Residue replacements in an antibody Fv against the Dixin DIX domain

The target is the DIX domain of human Dixin, a protein involved in Wnt signalling. Its site combines a face of beta strands, bearing hydrophobic and charged side chains, with a largely polar loop that also carries a leucine and a proline.

Target sequence: CTKVLYFTDRSLTPFMVNIPKRLEEVTLKDFKAAIDREGNHRYHFKALDPEFGTVKEEIFHDDDAIPGWEGKIVAWVEEDH

Starting Fv: VH: EVQLVQSGAEVKKPGSSVKVSCKASGGSISNHFTSWVRQAPGQGLEWMGGIVQIIDEINYAQKFQGRVTITADESTSTAYMELSSLRSEDTAVYYCARAEDTDTGLQIWGQGTLVTVSS VL: NFMLTQPHSVSESPGKTVTISCTRSSGSIGRYNVYWYQQRPGSAPTTVIYRDDERASGVPDRFSGSIDSSSNSASLTISGLKTEDEADYYCQSFDSRLFIGVFGGGTKLTVL

Backbone model:
Amino acid sequence: CTKVLYFTDRSLTPFMVNIPKRLEEVTLKDFKAAIDREGNHRYHFKALDPEFGTVKEEIFHDDDAIPGWEGKIVAWVEEDH
Amino acid sequence: EVQLVQSGAEVKKPGSSVKVSCKASGGSISNHFTSWVRQAPGQGLEWMGGIVQIIDEINYAQKFQGRVTITADESTSTAYMELSSLRSEDTAVYYCARAEDTDTGLQIWGQGTLVTVSS
Amino acid sequence: NFMLTQPHSVSESPGKTVTISCTRSSGSIGRYNVYWYQQRPGSAPTTVIYRDDERASGVPDRFSGSIDSSSNSASLTISGLKTEDEADYYCQSFDSRLFIGVFGGGTKLTVL
Repeated sequence: CTKVLYFTDRSLTPFMVNIPKRLEEVTLKDFKAAIDREGNHRYHFKALDPEFGTVKEEIFHDDDAIPGWEGKIVAWVEEDH
Repeated sequence: EVQLVQSGAEVKKPGSSVKVSCKASGGSISNHFTSWVRQAPGQGLEWMGGIVQIIDEINYAQKFQGRVTITADESTSTAYMELSSLRSEDTAVYYCARAEDTDTGLQIWGQGTLVTVSS
Repeated sequence: NFMLTQPHSVSESPGKTVTISCTRSSGSIGRYNVYWYQQRPGSAPTTVIYRDDERASGVPDRFSGSIDSSSNSASLTISGLKTEDEADYYCQSFDSRLFIGVFGGGTKLTVL
């Protein structure tokens, strides 16, 4: 299982869920299904960039792999205006 | 129930630093949003910053940026706030507080730590 | 950055109703959660309202919260005032883009 911690626009303590897949197998589609939130959102994920260090990477496509951070998925789920 | 127990009162000279601890009794600290809030004598509450340690997310109020450092140690279930370059206007009661659930606000508060800065 | 403005003090008689306002200076008050805290003298604050209008556990029904988007403000309303309601009250809002919390200046409630 991959542990997921995520924030919404309204949260202080992150939500915690598990995705029954290995981190390298998790896609944005899997993430969306796990959090099950209605409406349009933007998704940013914590990642380690070799050039810039820790960054928040926006992922758009359902089939895109999710970057991990220290063996976890760490995300920000923002309502799309 | 989890309680937040803070370190004792301190008297400091201007220009020095103070580090206040906040131990979560009977529970983990790392996956919760833990916040530091201060209150000068006769004044209101002032948010200083917060941490979610397990994901290394640390945020500071702009007023304290560069002077405050917030850390946590999961092995001891303790959060810390260090304020440097102390001035007399930093005299205040410093609280740690924790958001127990995702959207409940700062539900659990420590007892407060009085820091007095005087020459 | 934004500020939350509260009246410095309010007062009212036992049994009556008081409303404490909390006005946001920039950005929409309704975009993020508003929290309300009660602080009695010599004590740490306690939460009375979550998520704009939800009462914390053990908080009497006479406490209620609301949002008014047209005035960009939140309100704490206390009906059936009791002398034990005499305290300082703070609103708080969280700016999730800057990931910071902001407290209002606080309101001293006196029950005459």

Binder residues take the prefix H: (heavy chain) or L: (light chain), and target residues take none. Numbering is sequential along each chain. Every structure and outcome here is computed by structure prediction, and no binding has been measured.

Initially, CDR-H2 lies against the strands, while CDR-H1, CDR-H3 and the light chain surround the loop at L12. Each candidate is made from, and compared with, the best design so far, called the incumbent.

1. The candidate carrying H:F33->L and L:N33->S is predicted to be about as good a binder as the incumbent, which stays. Leucine preserves the packing on L12 and the backbone hydrogen bond to T13, and adds packing on T13. Serine still bonds to the R10 backbone and exchanges a bond to the R10 side chain for a main-chain bond with D9.

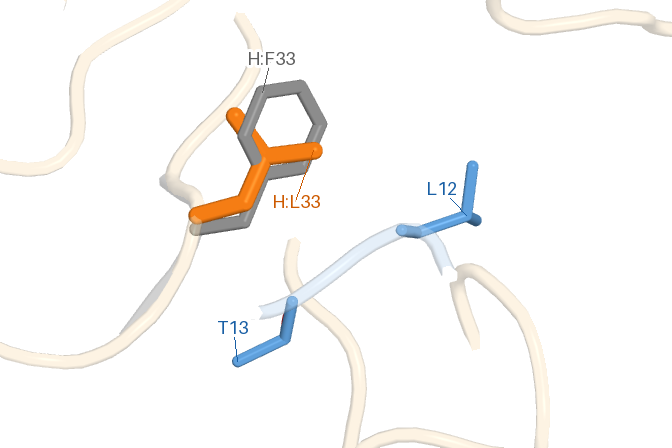
H:F33->L beside L12 and T13, with the old side chain gray, the new one orange and target residues blue. Only one of the repeated predictions is pictured each time, with dashes for its possible hydrogen bonds; the text goes by what most predictions agree on, which may be fewer bonds.

2. Against the incumbent, L:N33->S alone likely ties in predicted binding and is set aside. Asparagine packs against R10 and hydrogen-bonds to it, whereas serine here only grazes it. These polar contacts may be worth little, or new CDR-L3 backbone bonds to W76 and K56 may compensate.

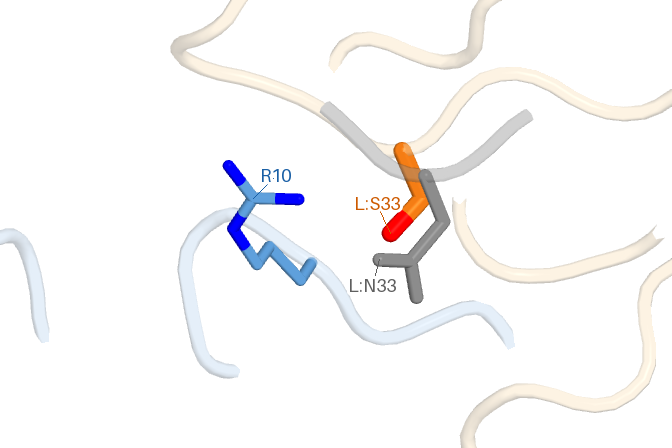
L:N33->S beside R10.

3. When it comes to L:L98->S with L:I100->T, predicted binding stays where it was, and neither is kept. These CDR-L3 positions make no steady target contact before or after, which probably explains why polar side chains serve as well as hydrophobic ones.

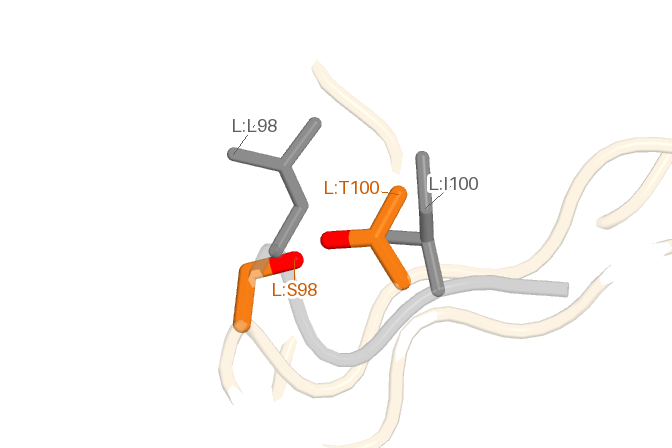
L:L98->S and L:I100->T, with no target residue near enough to draw.

4. With L:S96->H in place, the model engages the target about as well as before, so the incumbent stands. In CDR-L3, serine bonds to the D9 backbone. Histidine retains that bond, adds one to the S11 backbone and lies along the loop from D9 to L12. More contact does not necessarily make a better design.

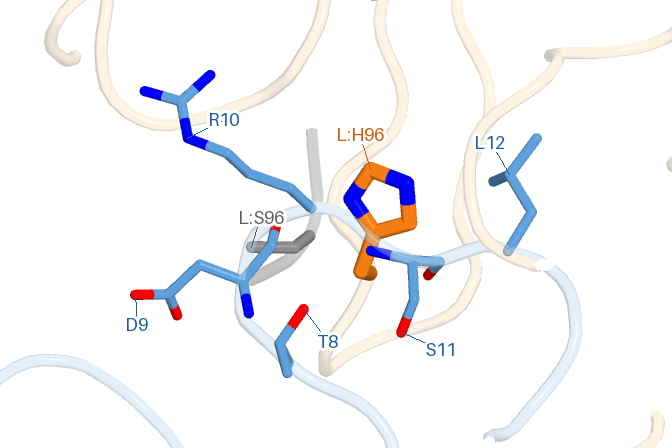
L:S96->H beside T8, D9, R10, S11 and L12.

5. Binding after H:H32->N and H:T102->I is predicted to be weaker, and both are dropped. Either residue at H:32 merely brushes T13. In CDR-H3, isoleucine adds P14 to threonine's packing on T13 and F15 but loses the main-chain bond with L12. Backbone bonds to T13 and K46 also disappear elsewhere. Poorer backbone alignment may be responsible, though neither replacement is tested alone.

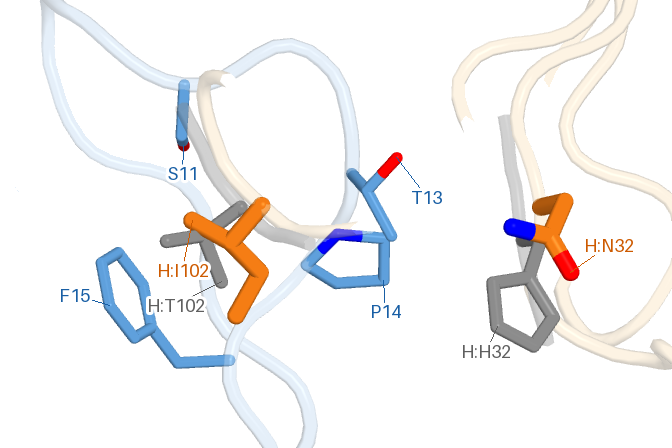
H:T102->I and H:H32->N with S11, T13, P14 and F15.

6. The CDR-H3 candidate with H:D101->L and H:G105->Y is modelled as an equally good binder and is not adopted. Aspartate scarcely reaches T13, while leucine packs against L5, P14 and M16 and pairs with the M16 backbone. Tyrosine loses glycine's faint contact with L12. The pose shifts and backbone bonds to T13 and K46 break, perhaps cancelling the new hydrophobic packing.

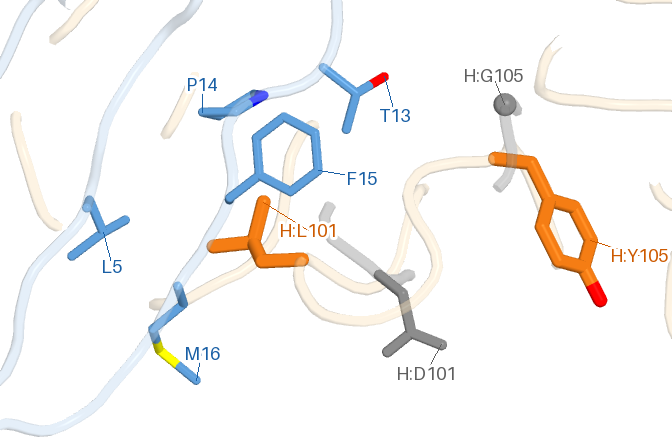
H:D101->L and H:G105->Y with L5 and T13 through M16, the old binder laid onto the new pose.

7. Against the incumbent, H:D101->T with L:S96->N likely loses on computed binding and is discarded. H:101 remains at the margin of T13. Asparagine packs against D9 and bonds to the backbone of S11 instead of D9. The main-chain bond between H:T102 and L12 is also lost, but the contacts do not settle which replacement does the harm.

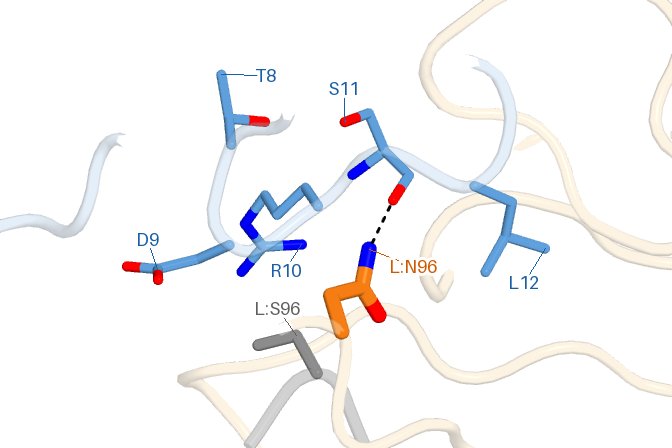
L:S96->N beside T8, D9, R10, S11 and L12.

8. As for H:T102->P, modelled binding holds level, and the starting design remains the incumbent. Like threonine, proline rests on T13 and F15 and forms a main-chain bond with L12. It has no amide hydrogen to donate, but its carbonyl can accept a bond, and the loop apparently accommodates its ring.

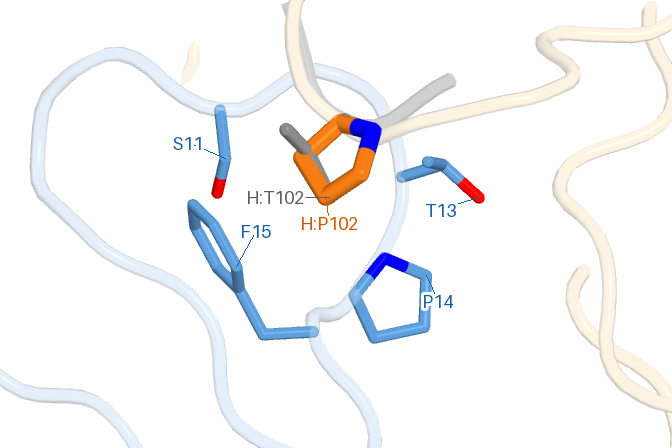
H:T102->P beside S11, T13, P14 and F15.

9. With H:T102->P and L:R97->F in place, the target is predicted to be engaged better, and this candidate becomes the incumbent. Proline again preserves threonine's contacts. In CDR-L3, arginine has no steady partner, whereas phenylalanine packs against H44, K56 and W76 and makes a backbone bond to K56. Because proline alone ties, the gain points to phenylalanine, at least in its company. An aromatic ring plausibly suits these two rings and the lysine's hydrocarbon stem better than another positive charge does.

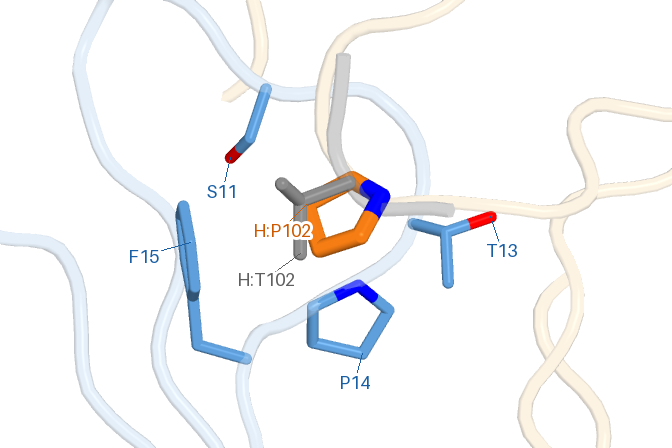
H:T102->P in the paired candidate, with S11, T13, P14 and F15.

10. Binding after H:I55->F is computed to be slightly weaker, so isoleucine stays. It sits in CDR-H2 against the hydrophobic patch of L5, F7 and V74. Phenylalanine keeps L5, V74 and the backbone bond to K46, but leaves F7 for K3, V4 and K72. The pose shifts and CDR-H1 loses contacts, suggesting that the ring is too bulky for the original seating.

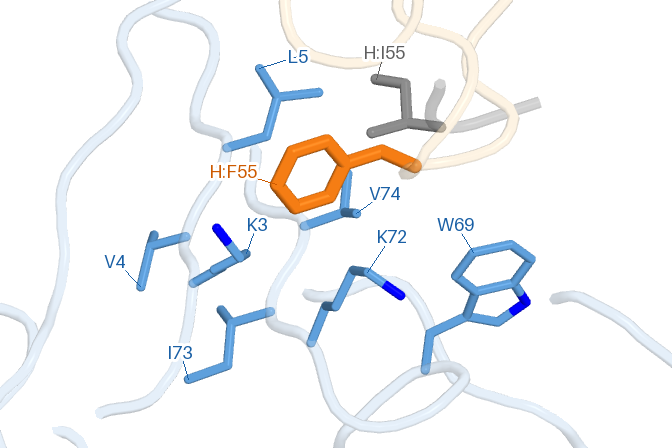
H:I55->F among K3, V4, L5, W69, K72, I73 and V74.

11. The L:R31->N candidate is predicted to be a worse binder than the incumbent and is rejected. In the incumbent, this CDR-L1 arginine packs against D9 and forms salt bridges with D9 and E78. Asparagine only skims D9, R10 and H81. The acidic pair appears to reward a long, positive side chain.

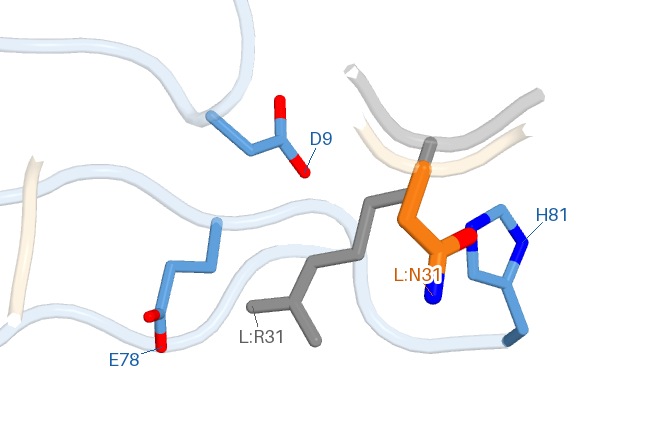
L:R31->N beside D9, E78 and H81.

12. Against the incumbent, L:N33->S with L:S96->T likely wins on predicted binding, and both are carried forward. Of asparagine's contacts with R10, serine retains only the bond to its backbone. Threonine preserves the bonds to T8 and W76 that L:S96 now makes, but loses packing on F7. Elsewhere, heavy-chain contacts form with T13 and F7, while others go, including the H:P102 bond with L12, which is thus dispensable here. The local contacts do not explain the gain, and neither replacement is isolated in this background.

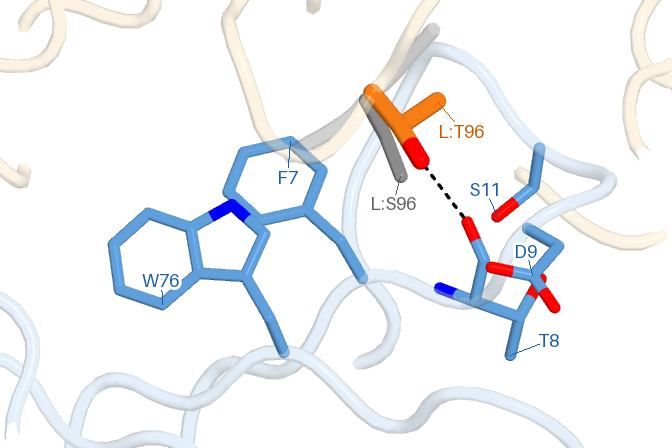
L:S96->T beside F7, T8, D9, S11 and W76.

13. When it comes to H:I55->M, computed binding is essentially unchanged, and isoleucine is retained. Methionine covers the same L5, F7 and V74 patch, keeps the backbone bond to K46 and also reaches P14. A flexible hydrophobic chain seems to fit here more easily than a rigid ring.

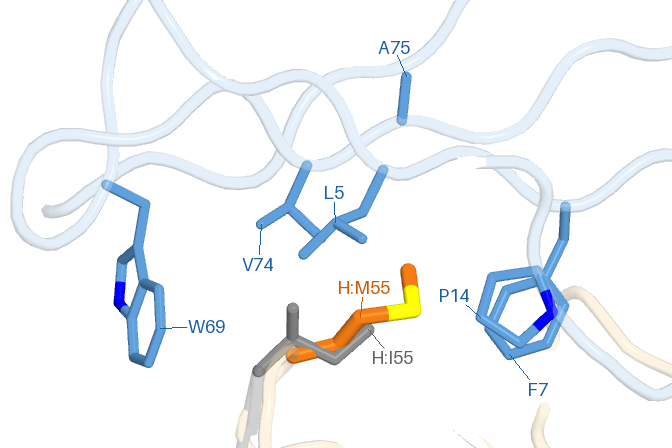
H:I55->M among L5, F7, P14, W69, V74 and A75.

14. With H:F33->L in place, the target is expected to be engaged better, giving a new incumbent. Both CDR-H1 residues pack against L12 and make a backbone bond to T13, so the direct contacts offer no explanation. The smaller side chain may let the light chain settle, since L:S33 gains packing on R10 and L:T96 on F7. The same replacement is part of a tie in candidate 1, so its value appears to depend on the background.

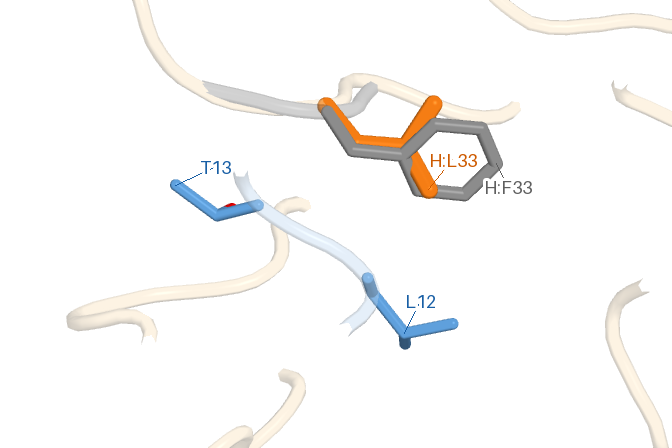
H:F33->L beside L12 and T13.

15. Binding after H:D56->I is predicted to be about the same, and aspartate stays. Both residues lie against W69 and bond to K46 through the backbone. Neither contact requires a charged side chain, which may explain the tolerance at this CDR-H2 position.

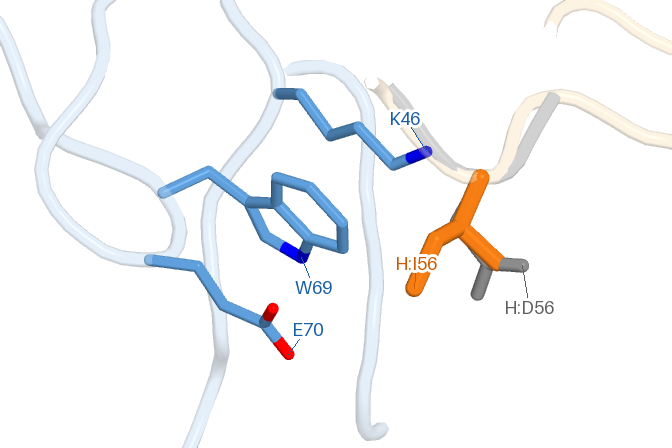
H:D56->I beside K46, W69 and E70.

16. The candidate with L:Y35->V and L:T96->I binds about as well as the incumbent in the model and is not kept. In CDR-L1, valine gives up tyrosine's packing on L12. Isoleucine loses threonine's bond to the T8 backbone, keeps the F7 and W76 contacts and reaches L12 itself, possibly making up for the missing ring.

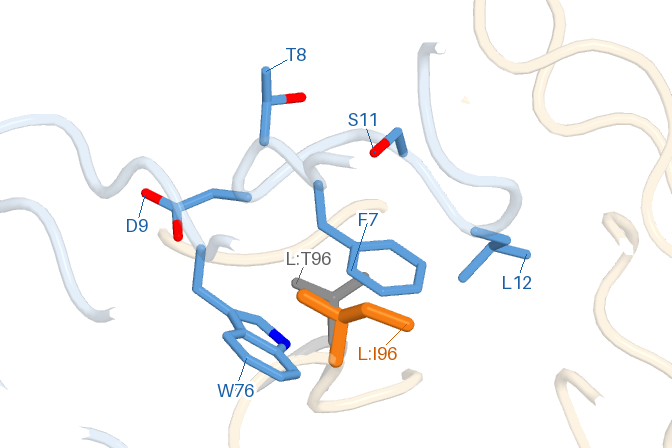
L:T96->I among F7, T8, D9, S11, L12 and W76.

17. Against the incumbent, L:F97->S likely loses on predicted binding, so phenylalanine stays. Serine keeps the backbone bond to K56 but none of the packing on H44, K56 and W76. This single replacement supports the inference from candidate 9 that the ring itself contributes.

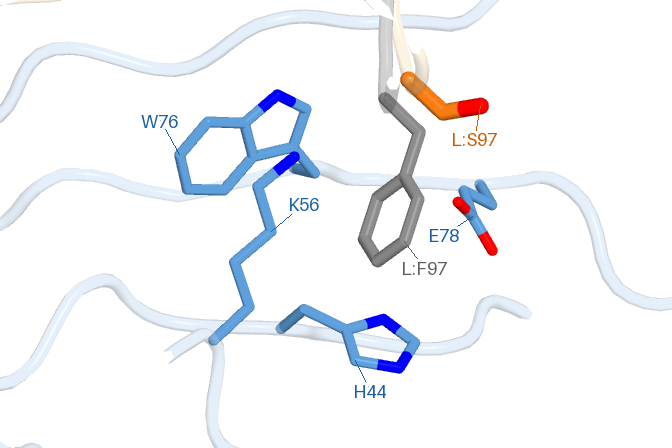
L:F97->S beside H44, K56, W76 and E78.

The best design overall is candidate 14, which carries H:F33->L, H:T102->P, L:N33->S, L:S96->T and L:R97->F. It is predicted to bind far better than the start, with a confidently modelled interface.

Final Fv: VH: EVQLVQSGAEVKKPGSSVKVSCKASGGSISNHLTSWVRQAPGQGLEWMGGIVQIIDEINYAQKFQGRVTITADESTSTAYMELSSLRSEDTAVYYCARAEDPDTGLQIWGQGTLVTVSS VL: NFMLTQPHSVSESPGKTVTISCTRSSGSIGRYSVYWYQQRPGSAPTTVIYRDDERASGVPDRFSGSIDSSSNSASLTISGLKTEDEADYYCQSFDTFLFIGVFGGGTKLTVL

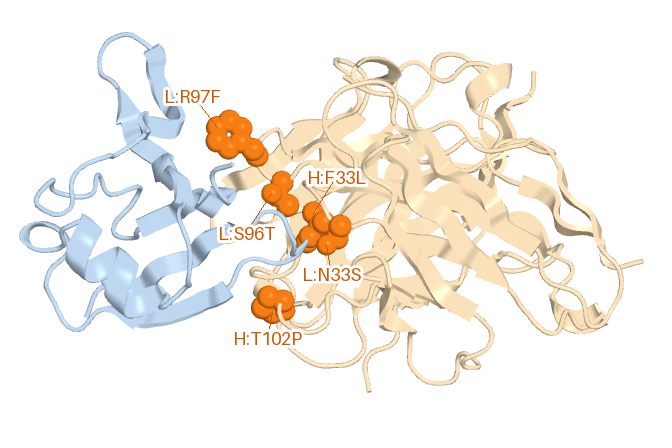
The final complex, with the target pale blue, the binder pale orange and side chains that differ from the start as orange spheres.

Against this target, the predictions most clearly favor an aromatic side chain at L:97, facing H44, K56 and W76, and arginine at L:31, bridging D9 and E78. They favor isoleucine or methionine at H:55 for the L5, F7 and V74 patch and, in the final background, leucine at H:33 against L12. Small hydroxyl residues, serine at L:33 and threonine at L:96, do well as a pair beside the target backbone, and proline fits at H:102. Packing of L:F94 on L12 and the H:E57 salt bridge to K46 appear in both the starting and final designs but are untested.

The predictions tolerate the replacements tried at H:56, L:98 and L:100. They disfavor short polar residues at L:31 and L:97, the pairs in candidates 5 and 7 and, slightly, a bulky ring at H:55. They also give little reward for extra packing that comes with a shifted pose and broken contacts elsewhere.